The target is a DUF302 domain-containing protein from Chloroflexota, or possibly one domain of it: MFNEQVESLRSLHITHFTVEHVVVPSRYSFEEIITALEARVGVYGNWEIIPHQLAASKASWEDVSEKITPLIGESGFTTFVKMEQGLLLSLTGKPKRIVQYVLGNPMIGVMMIEEVPEAGLYIPPKLLVYEDYDRRAFVSYDRTASLLSQYQNEQLTQIAKLVDHKLDELAKAVTGNDIIATNDSGIN

The starting design is a 66-residue minibinder: KLSKKFKRKMREKFPDKIARLFIASFDFPEELDEDSVEFFISLLDPENAKKMREFLEEMADDDDDD

The two are predicted to dock like this:
């Protein structure tokens, strides 16, 4: 009893956990990936504008849904940020094209934060489109469920698996490749 | 795109969290993706998974009712 309370007060604030890191090599060029991705995701715009407007007007959830739903692309995602990380790199004499997308669905994101507020550290997910040193193009992301399973909340993890399904489908669609290790299509 | 009737009946038949997640996941301009719907159902407990399959079949037959 006494010792258990002392241990609780000394709980370690640093944890370690395993993340599923996905890298999908592309059958398509960097430009083709960008075109395909942007055709499949919506554009949310500045992260804070819509939420501030809706909160200020004391919008109903129906109003929130009506505002946000048209911004969602066929992938089930909208883009909050497109960060062209390669722009400054191009000034170093060794240019590589690198774009980070911060993308998601605010209607789903709210449900995840409702379960565990700390989930906001990892959502909306990030997806990277980049070229390597040999000018081969890739899509990379960390699976949201693997990042969030550390919180041991079953509802949160299940929602995150749905997000990961959509991320996986998007990555496969824009690269023309399969993520599954037994994919023999890469042989032909 | 989900109709208002579809969303209302979904909220009436399923627990709030299930209904909200389905609507958020599939209420957008494009057609329902059958693979994504099947994946959603696979995350549900058996009772709600069965109810969801039955609901979706029923709503597919009831497309002219507002």
């Amino acid at each position: 009893m006494f010792n258990e309370q002392v241990e609780s007060l000394r709980s370690l604030h640093i944890t370690h956990f395993t993340v599923e890191h996905v890298v999908v090599p592309s059958r398509y060029s960097f430009e083709e990936i960008i075109t395909a991705l942007e055709a499949r995701v919506g554009v949310y715009g500045n992260w804070e504008i819509i939420p501030h407007q809706l909160a200020a007007s004391k919008a109903s959830w129906e109003d929130v849904s009506e505002k946000i739903t048209p911004l969602i692309g066929e992938s089930g995602f909208t883009t909050f940020v497109k960060m062209e990380q390669g722009l400054l790199l191009s000034l170093t004499g060794k240019p590589k094209r690198i774009v980070q997308y911060v993308l998601g669905n605010p209607m789903i994101g709210v449900m995840m934060i409702e379960e565990v507020p700390e989930a906001g550290l990892y959502i909306p997910p990030k997806l990277l489109v980049y070229e390597d040193y040999d000018r081969r193009a890739f899509v990379s992301y960390d699976r949201t469920a693997s990042l969030l399973s550390q919180y041991q909340n079953e509802q949160l993890t299940q929602i995150a698996k749905l997000v990961d399904h959509k991320l996986d489908e998007l990555a496969k669609a824009v690269t023309g490749n399969d993520i599954i290790a037994t994919n023999d299509s890469g042989i032909n | 795109k989900l109709s208002k009737k579809f969303k209302r009946k979904m909220r009436e038949k399923f627990p709030d969290k299930i209904a909200r997640l389905f609507i958020a996941s599939f209420d957008f301009p494009e057609e329902l993706d059958e693979d994504s719907v099947e994946f959603f159902i696979s995350l549900l407990d058996p009772e709600n998974a069965k109810k969801m399959r039955e609901f979706l079949e029923e709503m597919a037959d009831d497309d002219d009712d507002d």

The site is mostly helical. It combines the target's hydrophobic I108, M111, I159 and L162 with polar residues such as E115, Q158, H165 and K166, and a loop around E74. The binder meets it with its second and third helices and the loop between them. All structures and outcomes here are computed, with no experiment behind them.

Each candidate is compared with the working design, the best so far. Substitutions are always in the binder.

## Position 25

What does S to Y at position 25 do? This serine in the second helix hydrogen-bonds through its backbone to the target's K166.

Prediction: The candidate is predicted to bind better and becomes the working design. Y25 lies against the target's I108, L162 and K166 and hydrogen-bonds to the L162 backbone. It probably fills space that serine cannot reach.

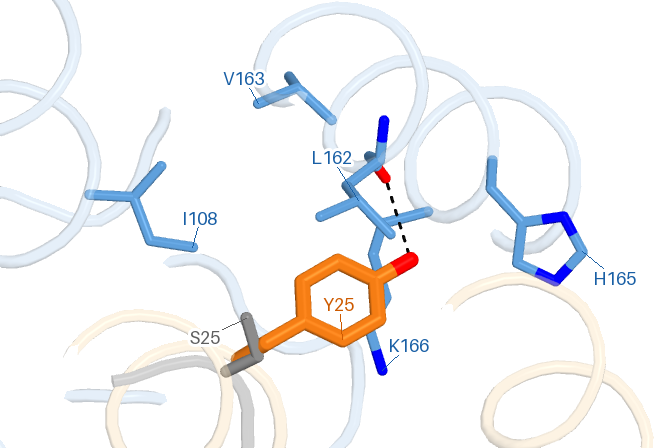
S to Y at position 25 near the target's I108, L162 and K166, with the old side chain gray, the new one orange and target residues blue. In every panel, a dashed line is a polar contact in that particular model; the text goes by what most predictions agree on, which may be fewer bonds.

## Position 28

What about F to Y at position 28? This loop phenylalanine rests on the target's I72, E74 and G76.

Prediction: It ranks about the same and is not kept. Y28 preserves those contacts and adds a hydrogen bond to the target's K166, with no evident payoff.

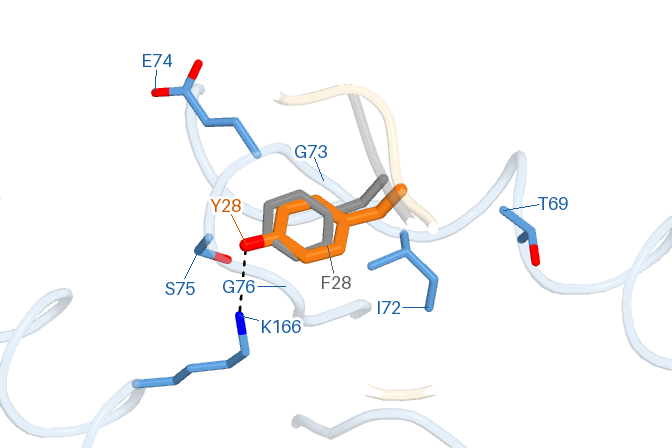
F to Y at position 28, with the target's I72, E74, G76 and K166.

## Position 20

How does R to Y at position 20 fare? In the second helix, this arginine touches the target's M111 and forms a salt bridge with E114.

Prediction: The ranking is essentially unchanged, and R20 stays. Tyrosine trades both contacts for packing on the target's W61, apparently an even exchange.

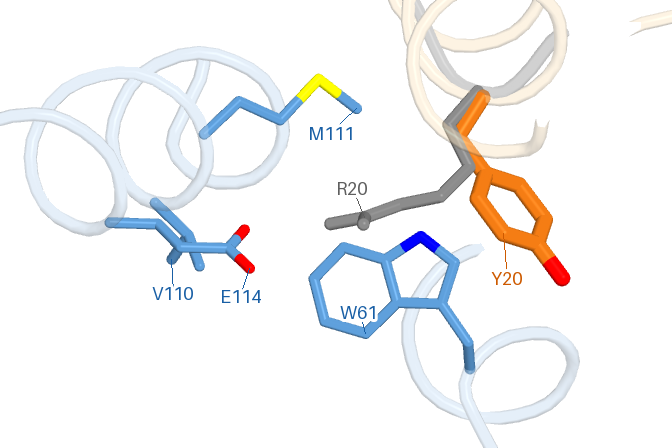
R to Y at position 20, with the target's W61, M111 and E114.

## Positions 36 and 43

What if the third helix takes S to D at position 36 and L to E at position 43? S36 grazes the target's H165, while L43 packs against K161 and L162 and makes a backbone hydrogen bond to Q158.

Prediction: The pair ranks better, and both carry forward. D36 gains a hydrogen bond to the target's H165 and a salt bridge with K166. E43 retains only the backbone bond. Acids plausibly suit this lysine-bearing helix of the target, though neither substitution can be credited alone.

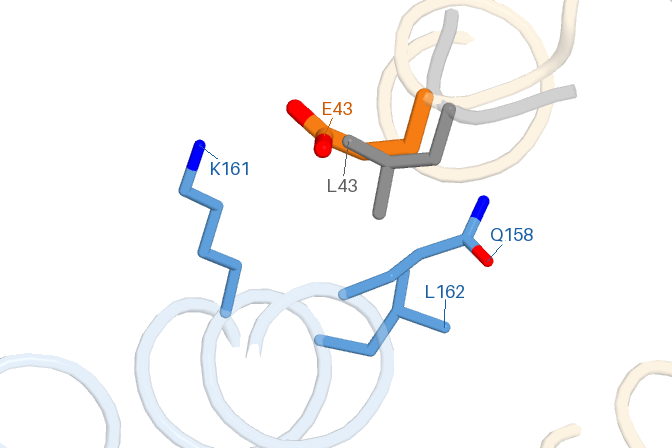
L to E at position 43, with the target's Q158, K161 and L162.

## Positions 21 and 36

What follows from L to M at position 21 with D to W at position 36? L21, in the second helix, sits against the target's M111, I159 and L162, and D36 bonds to H165 and K166.

Prediction: Binding is predicted to be far weaker. M21 adds contact with the target's I108, while W36 swaps polar bonds for packing on S75, H165 and K166. Methionine's flexibility or tryptophan's bulk could be responsible.

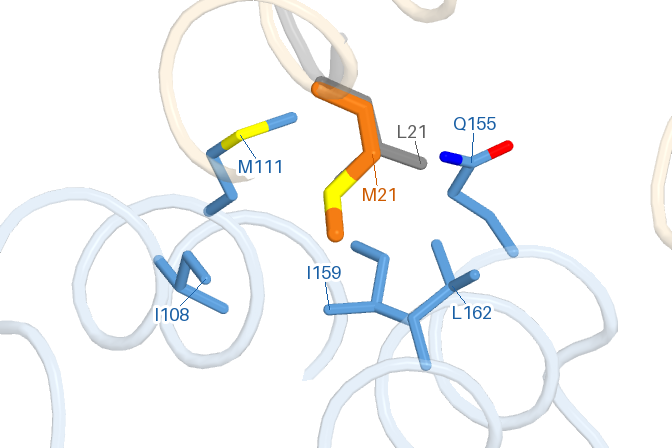
L to M at position 21, with the target's I108, M111, I159 and L162.

## Position 43

What happens with E to H at position 43? The glutamate's only contact is its backbone bond to the target's Q158.

Prediction: The candidate ranks worse. H43 packs against the target's Q158, K161 and L162, but the binder loses D36's salt bridge and F39's contact with K161. Since leucine also packed here, negative charge may matter more than packing.

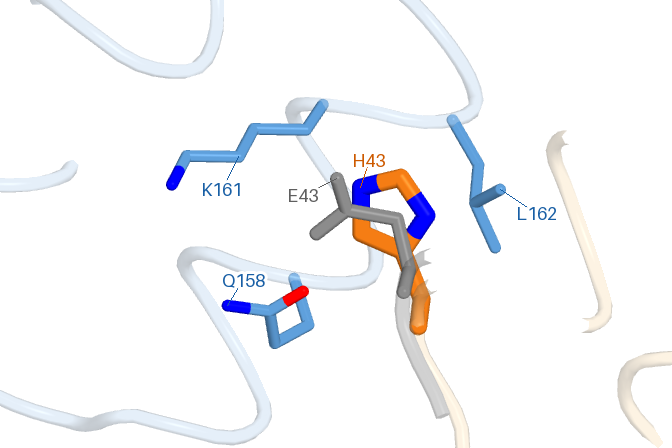
E to H at position 43, with the target's Q158, K161 and L162.

## Positions 17 and 28

How does K to F at position 17 combine with F to Y at position 28? K17, in the second helix, forms a salt bridge with the target's E115, and F28 lies on I72, E74 and G76.

Prediction: This candidate is predicted to bind more tightly and becomes the working design. F17 exchanges the salt bridge for packing on the target's M111, Q155 and I159, and Y28 again bonds to K166. Y28 alone was neutral in an earlier design, which points to F17's hydrophobic contact, although F17 is untested alone.

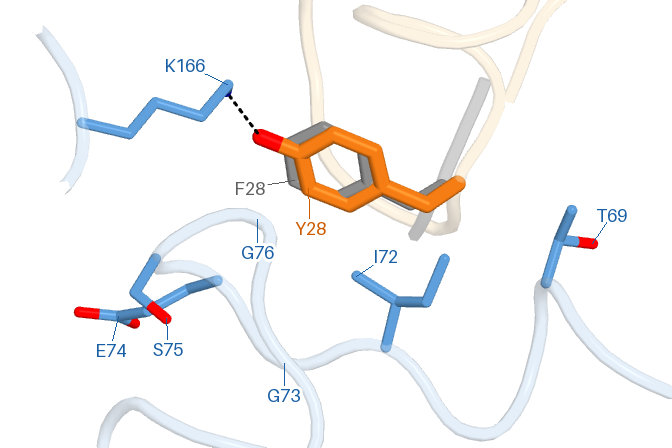
F to Y at position 28, with the target's I72, E74, G76 and K166.

## Position 25 again

What is the effect of Y to F at position 25? The tyrosine contacts the target's L162 and K166 and hydrogen-bonds to the L162 backbone.

Prediction: It is predicted to bind worse. F25 keeps the packing and also touches the target's I108, but cannot make the hydrogen bond. Tyrosine's hydroxyl therefore seems to contribute.

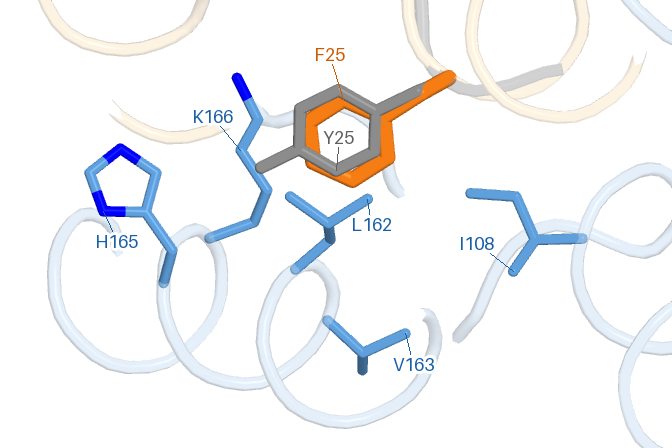
Y to F at position 25, with the target's I108, L162 and K166.

## Positions 25 and 30

What about Y to R at position 25 with E to S at position 30? Y25 engages the target's L162 and K166, while E30, in the loop, presses against the like-charged E74.

Prediction: The pair ranks worse. S30 removes one charge conflict, but R25 creates another beside the target's K166. The hydrogen bonds from positions 25 and 28 also disappear, and these costs may outweigh any relief.

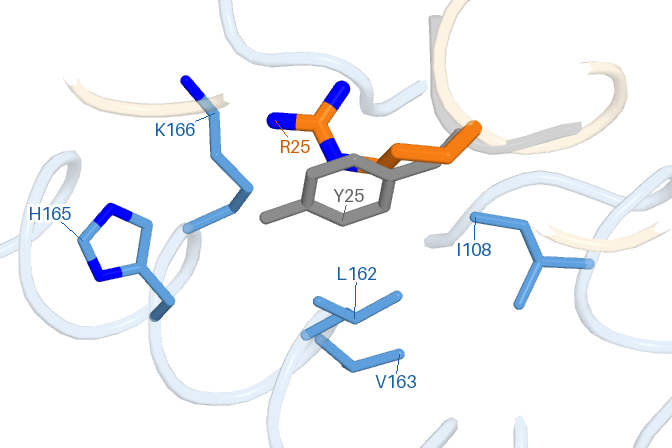
Y to R at position 25, with the target's I108, L162 and K166.

## Positions 21 and 35

How do L to F at position 21 and D to P at position 35 fare? L21 touches the target's M111, I159 and L162. D35, in the third helix, hydrogen-bonds to H165 and sits near the like-charged E169.

Prediction: Together they rank far worse. F21 has the same partners as leucine, P35 makes no lasting contact, and D36 loses its salt bridge. The ring may fit poorly, or proline may disturb the helix.

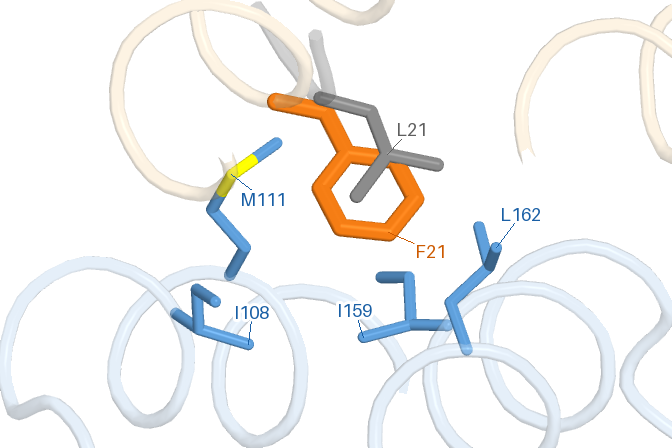
L to F at position 21, with the target's M111, I159 and L162.

## Positions 17 and 28 again

What comes of F to K at position 17 with Y to H at position 28? F17 covers the target's M111, Q155 and I159, and Y28 lies along the E74 loop while bonding to K166.

Prediction: The candidate is predicted to bind much more weakly. K17 regains its salt bridge and bonds to the target's Q155, while H28 bonds to K166 and the E74 backbone. These polar links apparently cannot replace the packing of the larger rings.

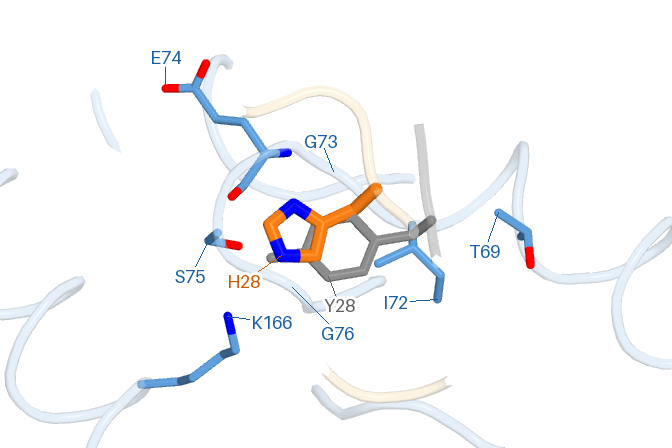
Y to H at position 28, with the target's I72, E74, G76 and K166.

## Position 21

What does L to F at position 21 do by itself? The leucine nestles against the target's M111, I159 and L162.

Prediction: It ranks far worse, even without the proline. F21 keeps all three partners and adds the target's Q158, so the contacts do not explain the drop. Leucine's shape may simply fit better.

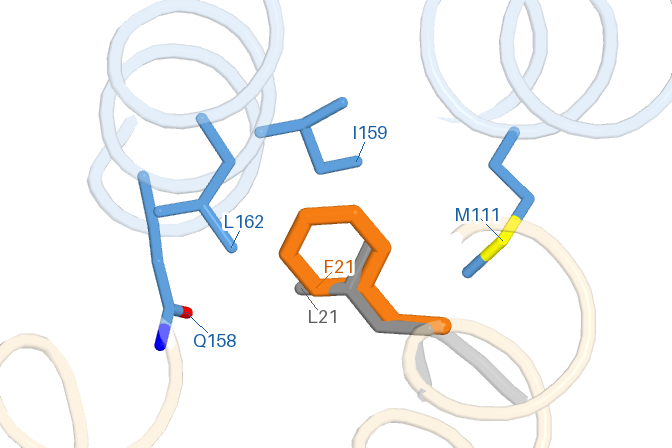
L to F at position 21, with the target's M111, Q158, I159 and L162.

## Positions 21 and 28

What about L to Y at position 21 with Y to Q at position 28? L21 meets the target's M111, I159 and L162, and Y28 meets I72, E74, G76 and K166.

Prediction: Predicted binding is much worse. Y21 loses the target's L162, Q28 only skims the loop, and the binder's F17, A24 and P29 each lose a contact. Both regions appear to loosen.

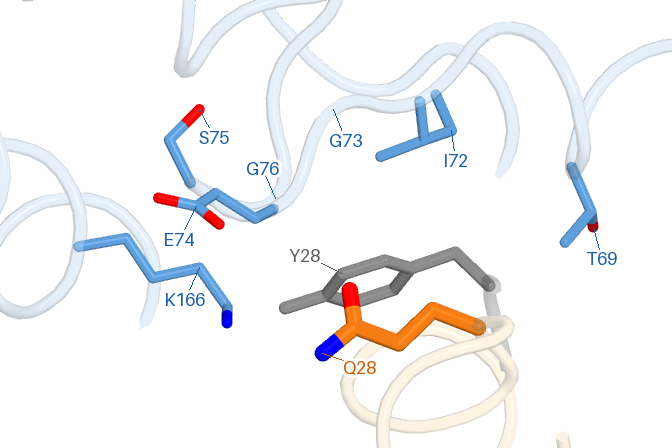
Y to Q at position 28, with the target's T69, G73, E74 and G76.

## Position 44

What happens with L to Y at position 44? This loop leucine just after the third helix only brushes the target's Q158.

Prediction: The candidate ranks far worse. Y44 is equally peripheral, and the binder's P29 loses contact with the target's P70. That hardly explains so large a drop.

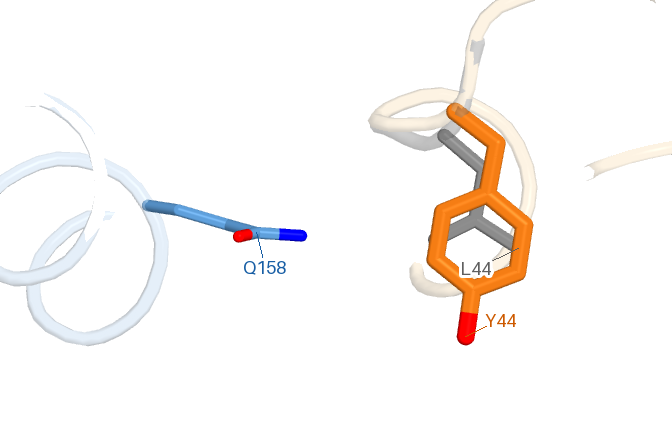
L to Y at position 44, with the target's Q158.

## Positions 24 and 43

How does A to I at position 24 pair with E to D at position 43? A24, in the second helix, touches the target's M107 and I108 and makes a backbone hydrogen bond to N105. E43's backbone bonds to Q158.

Prediction: The pair is predicted to bind far worse. I24 adds contact with the target's M111 and D43 forms a salt bridge with K161, but both backbone bonds vanish. Isoleucine may be too bulky, though its effect is not isolated.

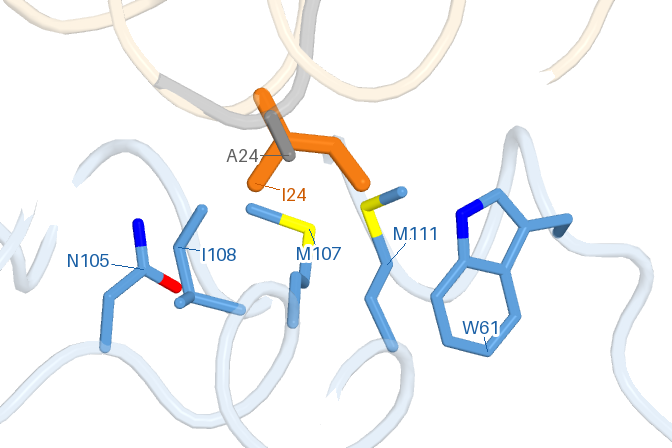
A to I at position 24, with the target's N105, M107, I108 and M111.

## Position 36

What does D to G at position 36 do? The aspartate hydrogen-bonds to the target's H165 and forms a salt bridge with K166.

Prediction: It ranks about the same, and D36 stays. Glycine loses both bonds, and the target's K166 exchanges its hydrogen bond with Y28 for one with Y25's backbone. The aspartate's contacts seem dispensable.

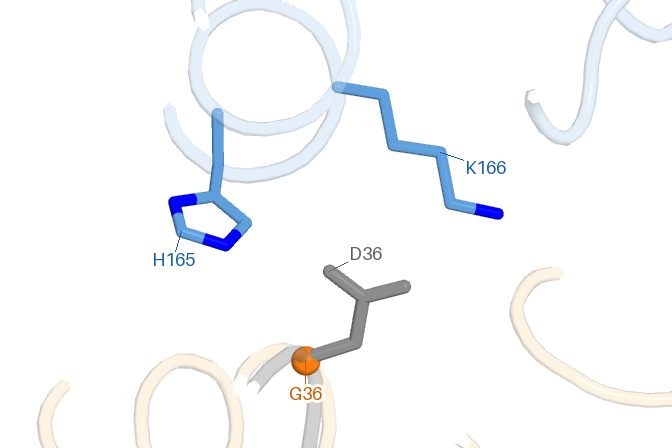
D to G at position 36, with the target's H165 and K166.

## What the predictions favor

The best design carries F17, Y25, Y28, D36 and E43. It ranks far better than the start, and its modelled interface is confident.

Its sequence is: KLSKKFKRKMREKFPDFIARLFIAYFDYPEELDEDDVEFFISELDPENAKKMREFLEEMADDDDDD

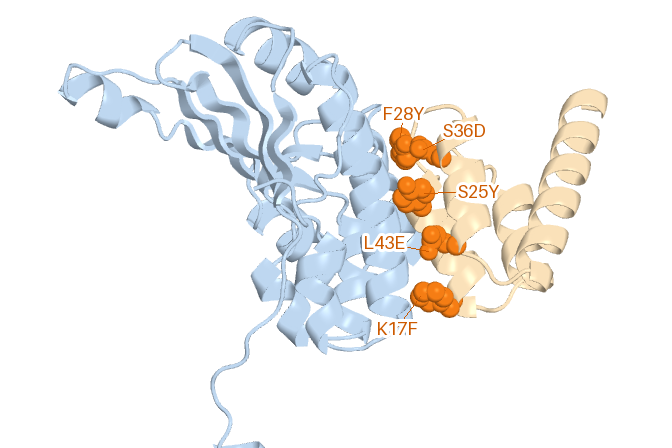
The final complex, with the target pale blue, the binder pale orange and side chains that differ from the start as orange spheres.

The predictions favor a closely fitted second helix. The binder's F17 and L21 cover the target's hydrophobic patch around M111 and I159, small A24 sits against M107 and I108, and Y25 combines packing with a hydrogen bond to the L162 backbone. Position 28 suits phenylalanine or tyrosine against the target's loop.

On the third helix, F39 and F40, never varied, pack against the target's L162, and glutamate is the preferred residue tried at 43. Positions 20 and 36 tolerate some change.

The predictions argue against aromatic rings at 21, phenylalanine at 25 and tyrosine at 44. Paired substitutions also suggest avoiding bulk at 24, positive charge beside the target's K166, and smaller polar residues at 28.